# Changes to a nanobody against a Lactobacillaceae BFN domain-containing protein

A glutamate set among leucines marks the site examined on this target, a BFN domain-containing protein from Lactobacillaceae. It lies on a strand, so a binder meets a negative charge right beside hydrophobic surface. The binder is a 117-residue nanobody (VHH), numbered sequentially along its chain rather than by an antibody scheme. All structures and binding effects here are computed, not measured.

Target sequence: MKQVAGTILSIDDGTPSFLVTVDQATGKYGFFNTTVSEDKTALASVLDELHNDLAIDLESLRLSELTTCELDAENISLFVFDHVQVDASLESKASAHGLAFVQGNKLHELFHDVKFDAAPVFD

Starting nanobody: QWQLVESGGGLVQAGGSLRLSCTASGFLSDWDDVGWYRQTAGNEREWVAFIFGSGRTRYADSVKGRFTISRDNAKNTVYLQMNSLKPEDTAVYYCAAASYRSSSESWGQGTPVTVSS

Predicted starting complex, target first:
């Protein structure tokens, strides 16, 4: 099954933070990811999960970058969104789904998996 | 929900120029992103240029300095200005756009471009 990854960039006073998964056994960070079904696009799949899990307002959402990351030795699309208000309610929902907003300076290892110059493709 | 129509393709001599248009039936806002792609027979579709809702642009290395993507929101249209055309630019050109409001993307039908040597 094809997979797609996503994250949310939030900048607070010039300090970037990203929505990431947190592995409880290892403490390692990852991007949010979901399976792309045959009847959906990669974009629709990641947006549905963000809305269904975190109640993200899709009308206000903006794409900051579209690139590629490596997941389980495969290259998959990475959608980087912004224009999301990060408050206690959102952080609580994220925590309930194994997610957290983590400052970018703690994500060096994760960013090695990102191919920053990759072509922006929707599918 | 929304449809894209490309136009402006045709036959042109090497060194010439064409401007492709991609017109959407819905409203293109600052939040909707648009890309241009091209395909030759028997090959995978290749990315050419991309414009984000913010107005930021990216280009494939093969077209940098020769092609320019731009947006006219009043006309609900995205343009690809192609200059200094080469025979290897011959392809069917497609536009694609995303809408976050409707969680959807749409592709145009394509417009053929032929660059003669």
């Amino acid at each position: 099954m094809k997979q797609v990854a996503g994250t949310i960039l939030s900048i607070d006073d010039g300090t970037p933070s990203f929505l990431v998964t947190v592995d409880q056994a290892t403490g390692k960070y990852g991007f949010f990811n979901t399976t792309v079904s045959e009847d959906k696009t990669a974009l629709a799949s990641v947006l549905d999960e963000l809305h269904n899990d975190l109640a993200i307002d899709l009308e206000s959402l903006r794409l900051s970058e579209l690139t590629t990351c490596e997941l389980d030795a495969e290259n998959i699309s990475l959608f980087v969104f912004d224009h999301v208000q990060v408050d206690a309610s959102l952080e609580s929902k994220a925590s309930a789904h194994g997610l957290a907003f983590v400052q970018g300076n703690k994500l060096h290892e994760l960013f090695h998996d990102v191919k920053f110059d990759a072509a922006p493709v929707f599918d | 929900q929304w449809q894209l129509v490309e136009s402006g393709g045709g036959l042109v001599q090497a060194g010439g120029s064409l401007r492709l248009s991609c017109t959407a039936s819905g409203f293109l806002s600052d939040w909707d992103d648009v890309g241009w792609y091209r395909q030759t027979a028997g090959n995978e579709r290749e990315w050419v240029a991309f414009i984000f809702g913010s107005g930021r642009t990216r280009y494939a290395d093969s077209v940098k300095g020769r092609f320019t993507i731009s947006r006219d929101n009043a006309k609900n249209t995205v343009y690809l200005q192609m200059n200094s055309l080469k025979p290897e630019d011959t392809a069917v050109y497609y536009c694609a756009a995303a809408s976050y409001r409707s969680s959807s993307e749409s592709w145009g039908q394509g417009t053929p471009v032929t660059v003669s040597s």

In the starting model, the nanobody's R56 and R58 form salt bridges with that glutamate, target E65. Its Y100 lies against target L43, L47 and F81, while its W47, F50, A96 and A98 cover the target's C-terminal segment. Each mutant is built on the current lead, initially this starting design, and compared with it.

## Mutant 1: F50M

Set against the current lead, F50M is predicted to bind far worse. The CDR2 phenylalanine rests on target P120 and F122, and with methionine the nanobody cannot be placed reliably. A flat ring probably suits this proline and aromatic pair better than a flexible chain does.

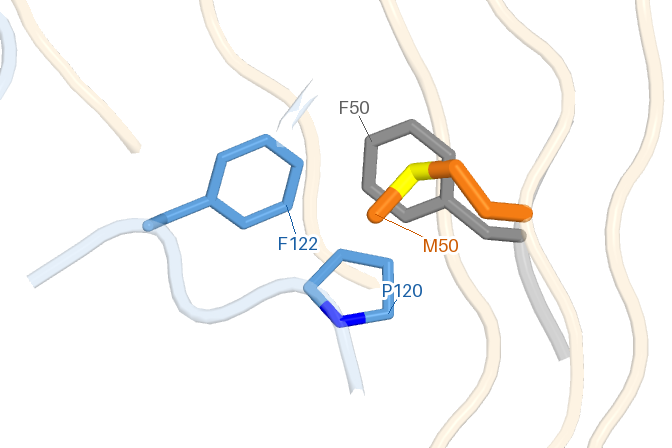
F50M is shown beside target P120 and F122, with the old side chain gray, the new one orange and target residues blue. These views use one predicted model apiece and draw its polar contacts as dashes; the description keeps to bonds found in a majority of the models.

## Mutant 2: W31D/R58K/E105D

For W31D/R58K/E105D, the model expects binding to fall sharply. In the lead, W31 of CDR1 touches target R62 and H83, R58 of CDR2 pairs with target E65, and E105 of CDR3 meets target T41 and F122. All three side chains shrink and no dependable complex emerges, but the loss cannot be assigned to any one change.

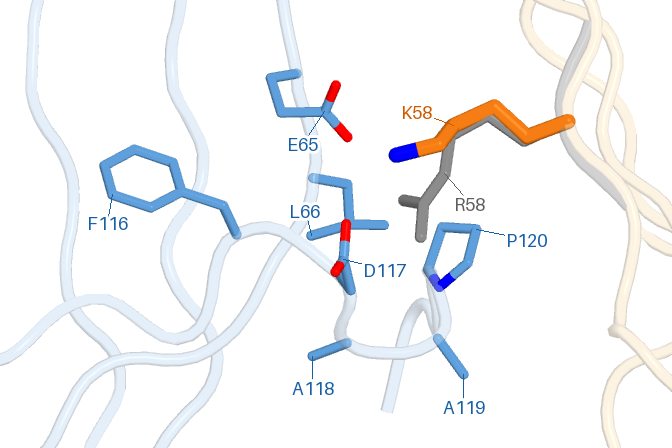
R58K is laid onto the lead's pose, near target E65, L66 and F116 to P120.

## Mutant 3: D33A/R58L

With D33A/R58L, predicted binding goes down steeply. Alanine trims a CDR1 side chain that contacts target L63. Leucine can reproduce neither R58's salt bridge nor its hydrogen bonds to the backbone of target D117 and A118. Either loss could matter, and the mutant's placement is uncertain.

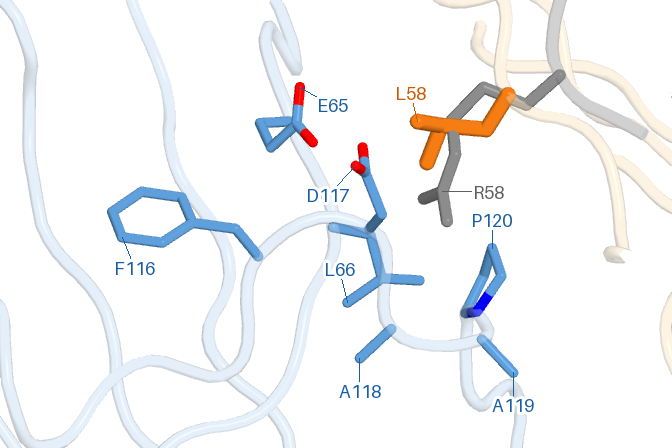
R58L is shown with target E65, L66 and F116 to P120.

## Mutant 4: Y100R/S104F

The Y100R/S104F mutant probably binds far worse, according to the model. In CDR3, a charge replaces the ring facing the hydrophobic target residues L43, L47 and F81, and a bulky ring replaces a serine that only grazes target L43. Buried charge and crowding are both plausible causes, though there is no reliable structure to distinguish them.

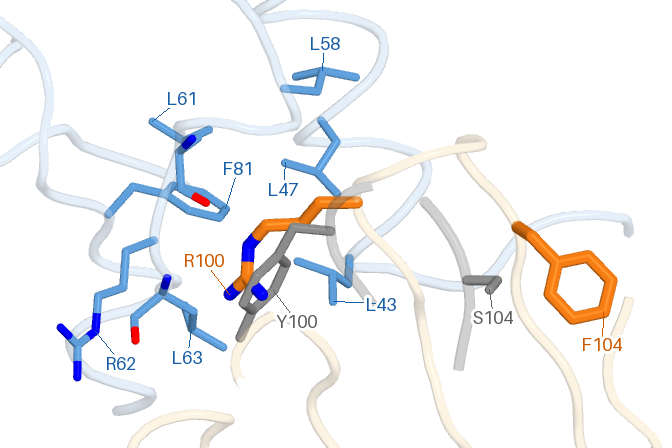
Y100R/S104F is shown among target residues including L43, L47, L63 and F81.

## Mutant 5: R58G

Once R58G is made, the nanobody is expected to grip far more loosely than the current lead. Glycine removes the side chain that links target E65 with the backbone of D117 and A118, and the complex becomes ill defined. This single change suggests that position 58 needs a side chain that reaches the target, although added backbone flexibility may also contribute.

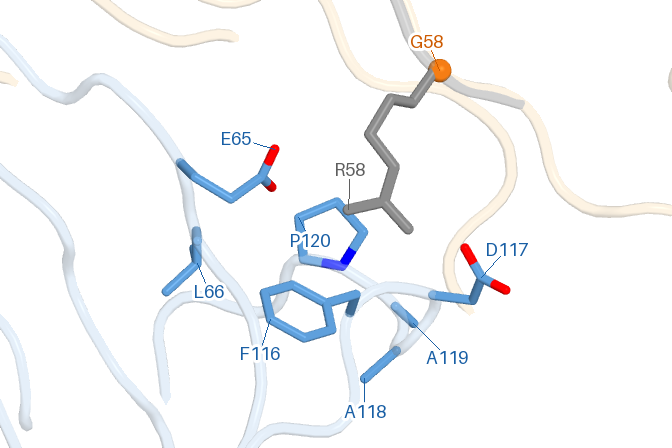
R58G is laid onto the lead's pose, beside target E65, L66 and F116 to P120.

## Mutant 6: F52E

Compared with the current lead, F52E is judged a far worse binder by the model, which finds no settled placement for it. F52 of CDR2 lies along target L63 and E65. A carboxylate would cover the leucine poorly and face a like charge, which may explain the drop.

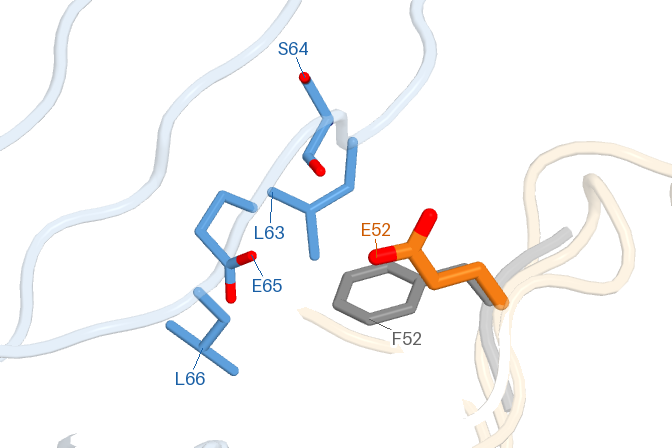
F52E is laid onto the lead's pose, along target L63 to L66.

## Mutant 7: W31R/R58H/A98Y

For W31R/R58H/A98Y, the model expects binding to rise, and this mutant becomes the current lead. The nanobody's R31 hydrogen-bonds to the backbone of target E59 and stays against target R62 despite their like charges. Its H58 gives up the arginine's polar contacts and leans on target L66 and P120. Where A98 touched target F122, Y98 lies on A44 and L47 of a target helix.

The whole nanobody also shifts. Its Y37 trades a hydrogen bond to the target P120 backbone for contact with T41, its W47 leaves target A119 and gains F122, and its F50 leaves target P120 and gains L43. Fuller coverage of the helix may underlie the gain, but no single change can be credited.

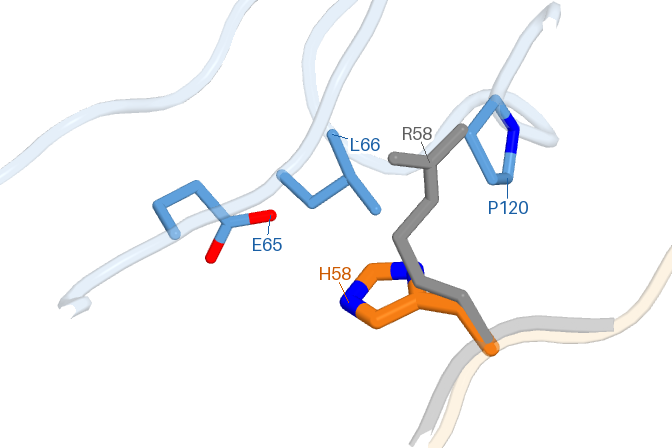
R58H is shown near target E65, L66 and P120, with the old binder laid onto the new pose.

## Mutant 8: H58L/Y98S/R101G

With H58L/Y98S/R101G, computed binding drops a long way, and no clear complex forms. The changes replace the ring on target L66 and P120, remove the ring on target A44 and L47, and delete a CDR3 salt bridge to target E59. Their separate costs are unknown.

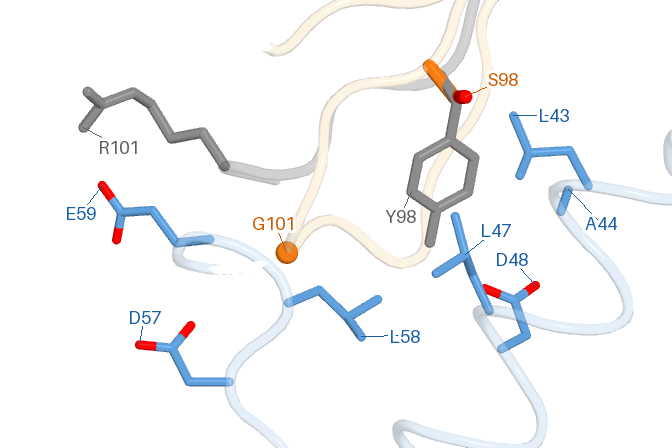
Y98S and R101G are laid onto the lead's pose, near target residues including A44, L47 and E59.

## Mutant 9: R31N/Y98F

The R31N/Y98F mutant is predicted to bind far worse. Asparagine may be too short to keep R31's hydrogen bond to the target E59 backbone, while phenylalanine retains the ring facing target A44 and L47 but lacks the hydroxyl. The mutant has no trustworthy placement, and the two effects are not separated here.

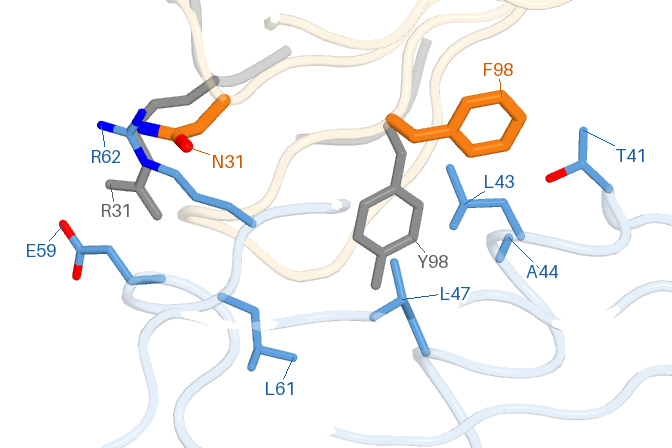
R31N/Y98F is laid onto the lead's pose, near target residues including A44, L47, E59 and R62.

## Mutant 10: Y100F

Once Y100F is made, the modelled grip is far looser than the current lead's, and the binding geometry becomes uncertain. The nanobody's Y100 nestles among target L47, L58, L61 and F81, with a main-chain hydrogen bond to the target E59 backbone. Phenylalanine could in principle keep all of these, so the contacts do not explain the apparent need for the hydroxyl.

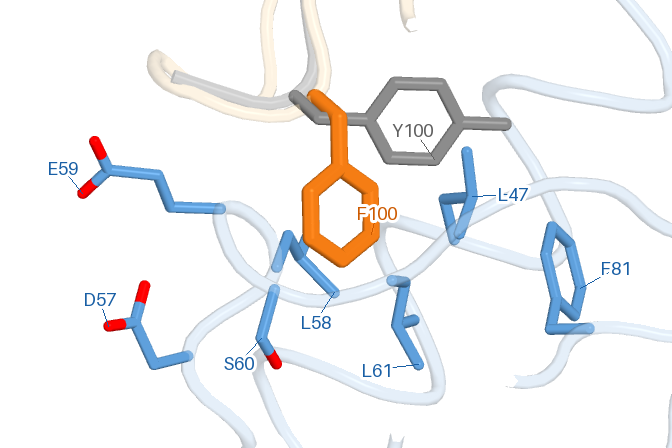
Y100F is laid onto the lead's pose, among target L47, D57 to L61 and F81.

## Mutant 11: R31Y

Against the current lead, the predicted binding of R31Y is about equivalent, and the change is not kept. Tyrosine still touches target R62 but loses the hydrogen bond to target E59, and the nanobody's Y100 parts from target F81. Relief of the repulsion between the two arginines may offset these losses.

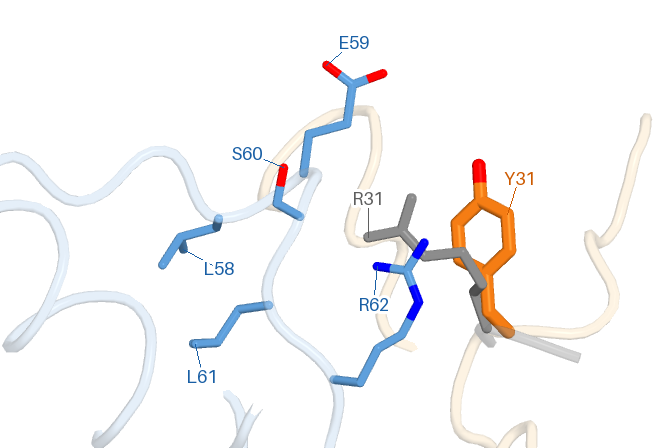
R31Y is shown beside target L58 to R62.

## Mutant 12: R56K/H58F/Y98S

For R56K/H58F/Y98S, the model expects binding to fall heavily and yields no firm complex. The CDR2 changes alter the side chains that pair with target E65 and rest on target L66 and P120, while serine strips the ring from target A44 and L47. Y98S also appears in mutant 8, which makes it a suspect without isolating it.

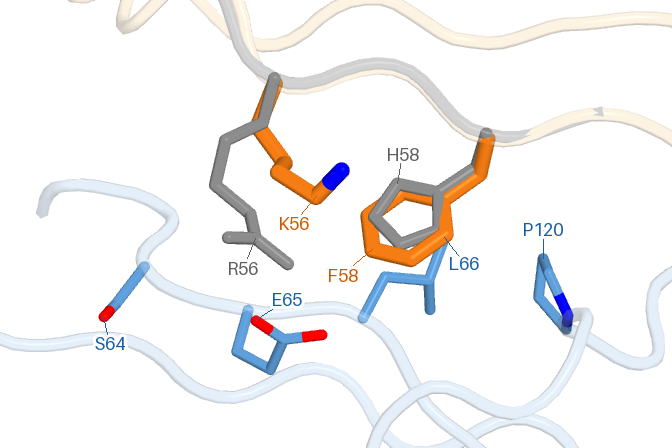
H58F and R56K are laid onto the lead's pose, near target S64, E65, L66 and P120.

## Mutant 13: F50M

With F50M, predicted binding goes up, and the mutant becomes the current lead. Here the nanobody's F50 contacts target L43 and L63, whereas M50 reaches F79 on a target strand. The same change is strongly unfavorable in mutant 1, where the ring faces target P120 and F122. The shifted pose apparently puts position 50 in a hydrophobic space that a flexible chain fits better.

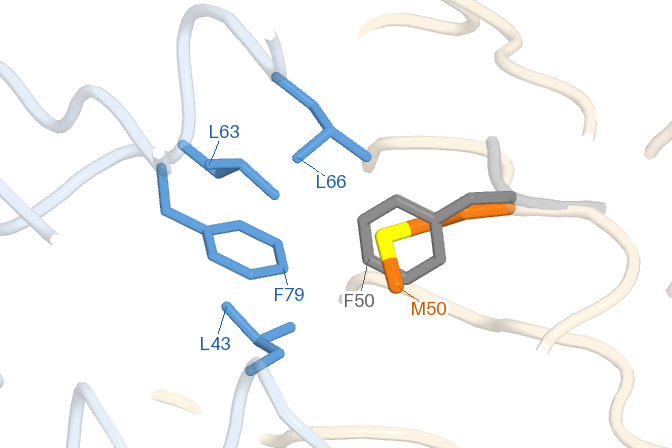
F50M is shown among target L43, L63, L66 and F79.

## Mutant 14: R56T

The R56T mutant probably binds about equally well, by prediction, and the lead keeps its arginine. The salt bridge from R56 to target E65 disappears, and threonine makes no lasting contact in its place. That ion pair seems to add little, perhaps because its attraction barely repays the cost of shedding water.

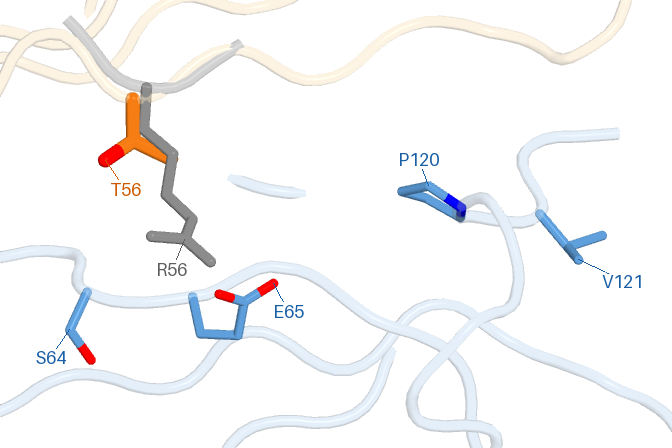
R56T is shown near target S64, E65, P120 and V121.

## Mutant 15: F52W

Once F52W is made, the nanobody is expected to hold the target more loosely than the current lead does. Tryptophan spans the same target stretch as phenylalanine, L63 to L66, but the nanobody's M50 loses target F79. The larger ring may keep its neighbor from settling in while gaining no new partner itself.

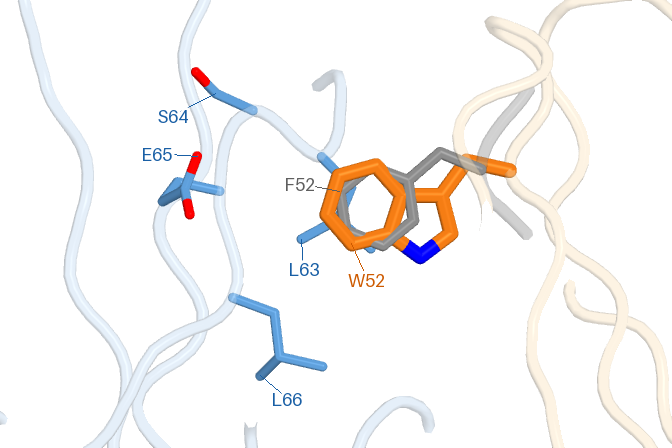
F52W is shown along target L63 to L66.

## Mutant 16: D33Y/Y100T

Weighed against the current lead, D33Y/Y100T is computed to bind far worse. The nanobody's Y33 adds target L47 to the aspartate's contacts with L43 and L63, while its T100 touches target L58 and E59 instead of L47 and L61. The pose shifts, and its Y98 gains target L58 and a hydrogen bond to target D48. Meanwhile, its F52 leaves target S64 and E65, and its R56 loses the salt bridge. Weaker contact between CDR2 and the strand plausibly outweighs the gains.

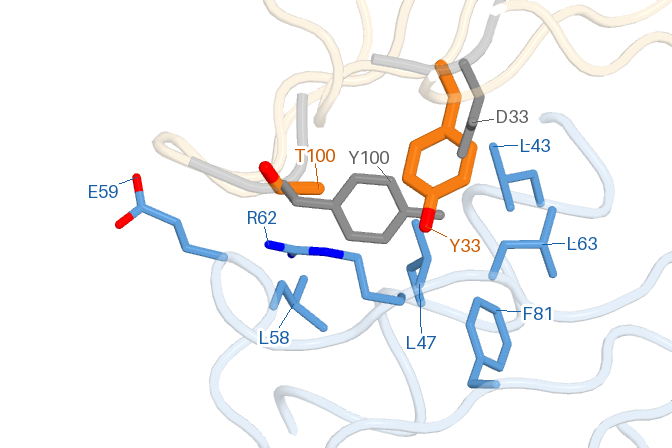
D33Y/Y100T is shown among target residues including L43, L47, L58, E59 and L63.

## Mutant 17: R56K/H58R

For R56K/H58R, the model expects binding to rise, and both changes are carried forward. The restored R58 keeps the histidine's contact with target L66 and takes over the salt bridge to target E65. Position 56 gives up that bridge, and its lysine hydrogen-bonds to the target S64 backbone. Pairing the charge from position 58 may be the better arrangement, though neither change is tested alone.

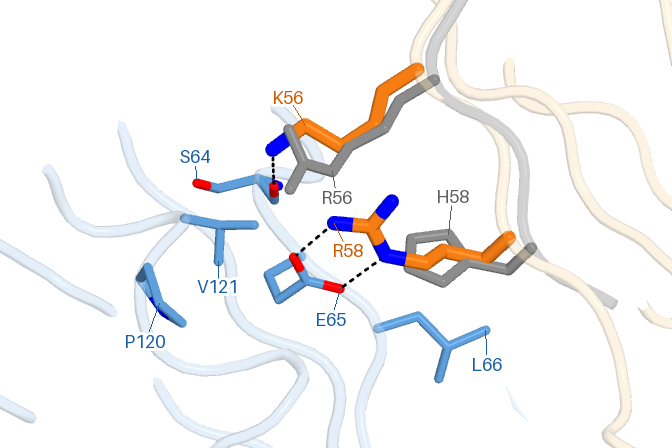
R56K/H58R is shown beside target S64, E65, L66, P120 and V121.

## Mutant 18: Y98F

With Y98F, predicted binding goes down sharply, and the nanobody has no well-defined position. The lead's Y98 lies across target L43, A44 and L47 with no hydrogen bond identified, so its contacts leave the hydroxyl's importance unexplained. The result suggests that Y98F could also account for the loss in mutant 9.

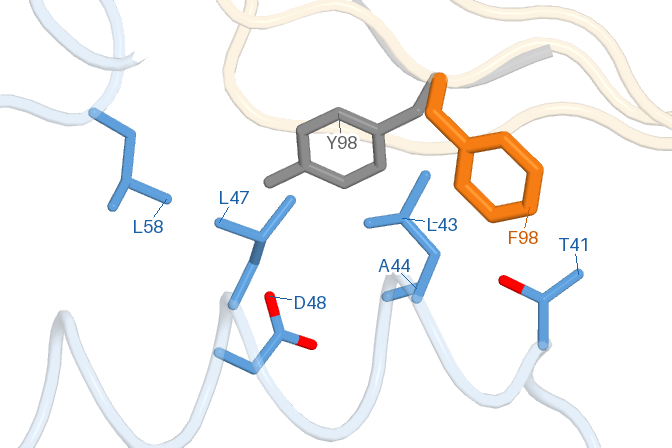
Y98F is laid onto the lead's pose, near target residues including L43, A44, L47 and D48.

## Mutant 19: D33E/F52I

The D33E/F52I mutant probably binds far worse, according to the model. The nanobody's E33 keeps target L43 and L63, but its I52 touches only L63 of the target stretch that phenylalanine covers. Its M50 moves from target F79 to L66, and its R58 gains a hydrogen bond to the target L66 backbone. Reduced strand coverage is a likely cause, although D33E may contribute.

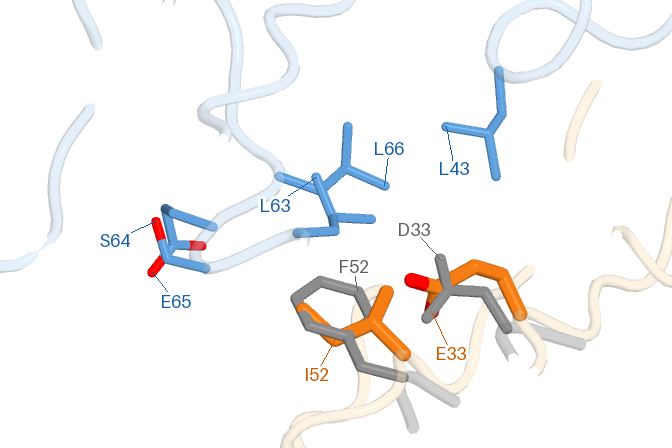
D33E/F52I is shown with target L43 and L63 to L66.

## The final design: W31R/F50M/R56K/A98Y

Mutant 17 ranks highest in the series and is predicted to bind far better than the start, with a confidently modelled interface. It carries four net changes, since position 58 returns to arginine.

Final nanobody: QWQLVESGGGLVQAGGSLRLSCTASGFLSDRDDVGWYRQTAGNEREWVAMIFGSGKTRYADSVKGRFTISRDNAKNTVYLQMNSLKPEDTAVYYCAAYSYRSSSESWGQGTPVTVSS

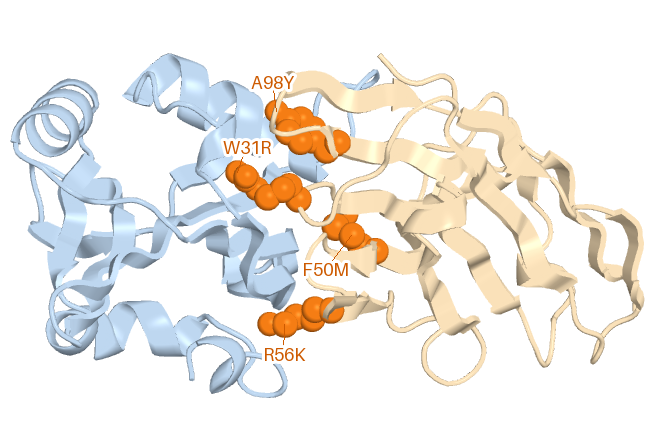
The final complex is shown with the target pale blue, the nanobody pale orange and the side chains that differ from the start as orange spheres.

## What this target wants from a binder

The predictions favor a binder that covers both the target's L43 to L47 helix surface and its L63 to L66 strand. On the helix side, they favor tyrosines at nanobody positions 98 and 100, the first across target L43, A44 and L47 and the second among target L47, L58, L61 and F81. Even phenylalanine is a poor substitute at either position.

On the strand side, they favor phenylalanine at nanobody position 52 and, together with K56, an arginine at 58 that pairs with target E65 and leans on L66. Methionine is preferred at position 50, but only in the shifted pose where it can reach target F79. The nanobody's Y37, E105 and W107 also gather around target T41, though their individual worth is untested.

Nanobody positions 31 and 56 look more permissive, accepting tyrosine and threonine respectively with little predicted effect. The predictions argue against an acid or a larger ring at 52, glycine at 58, and losing either the ring or the hydroxyl at 98 or 100. Every mutant that replaces the nanobody's D33 also ranks far lower, but always alongside another change, so keeping that aspartate is a precaution rather than a demonstrated need.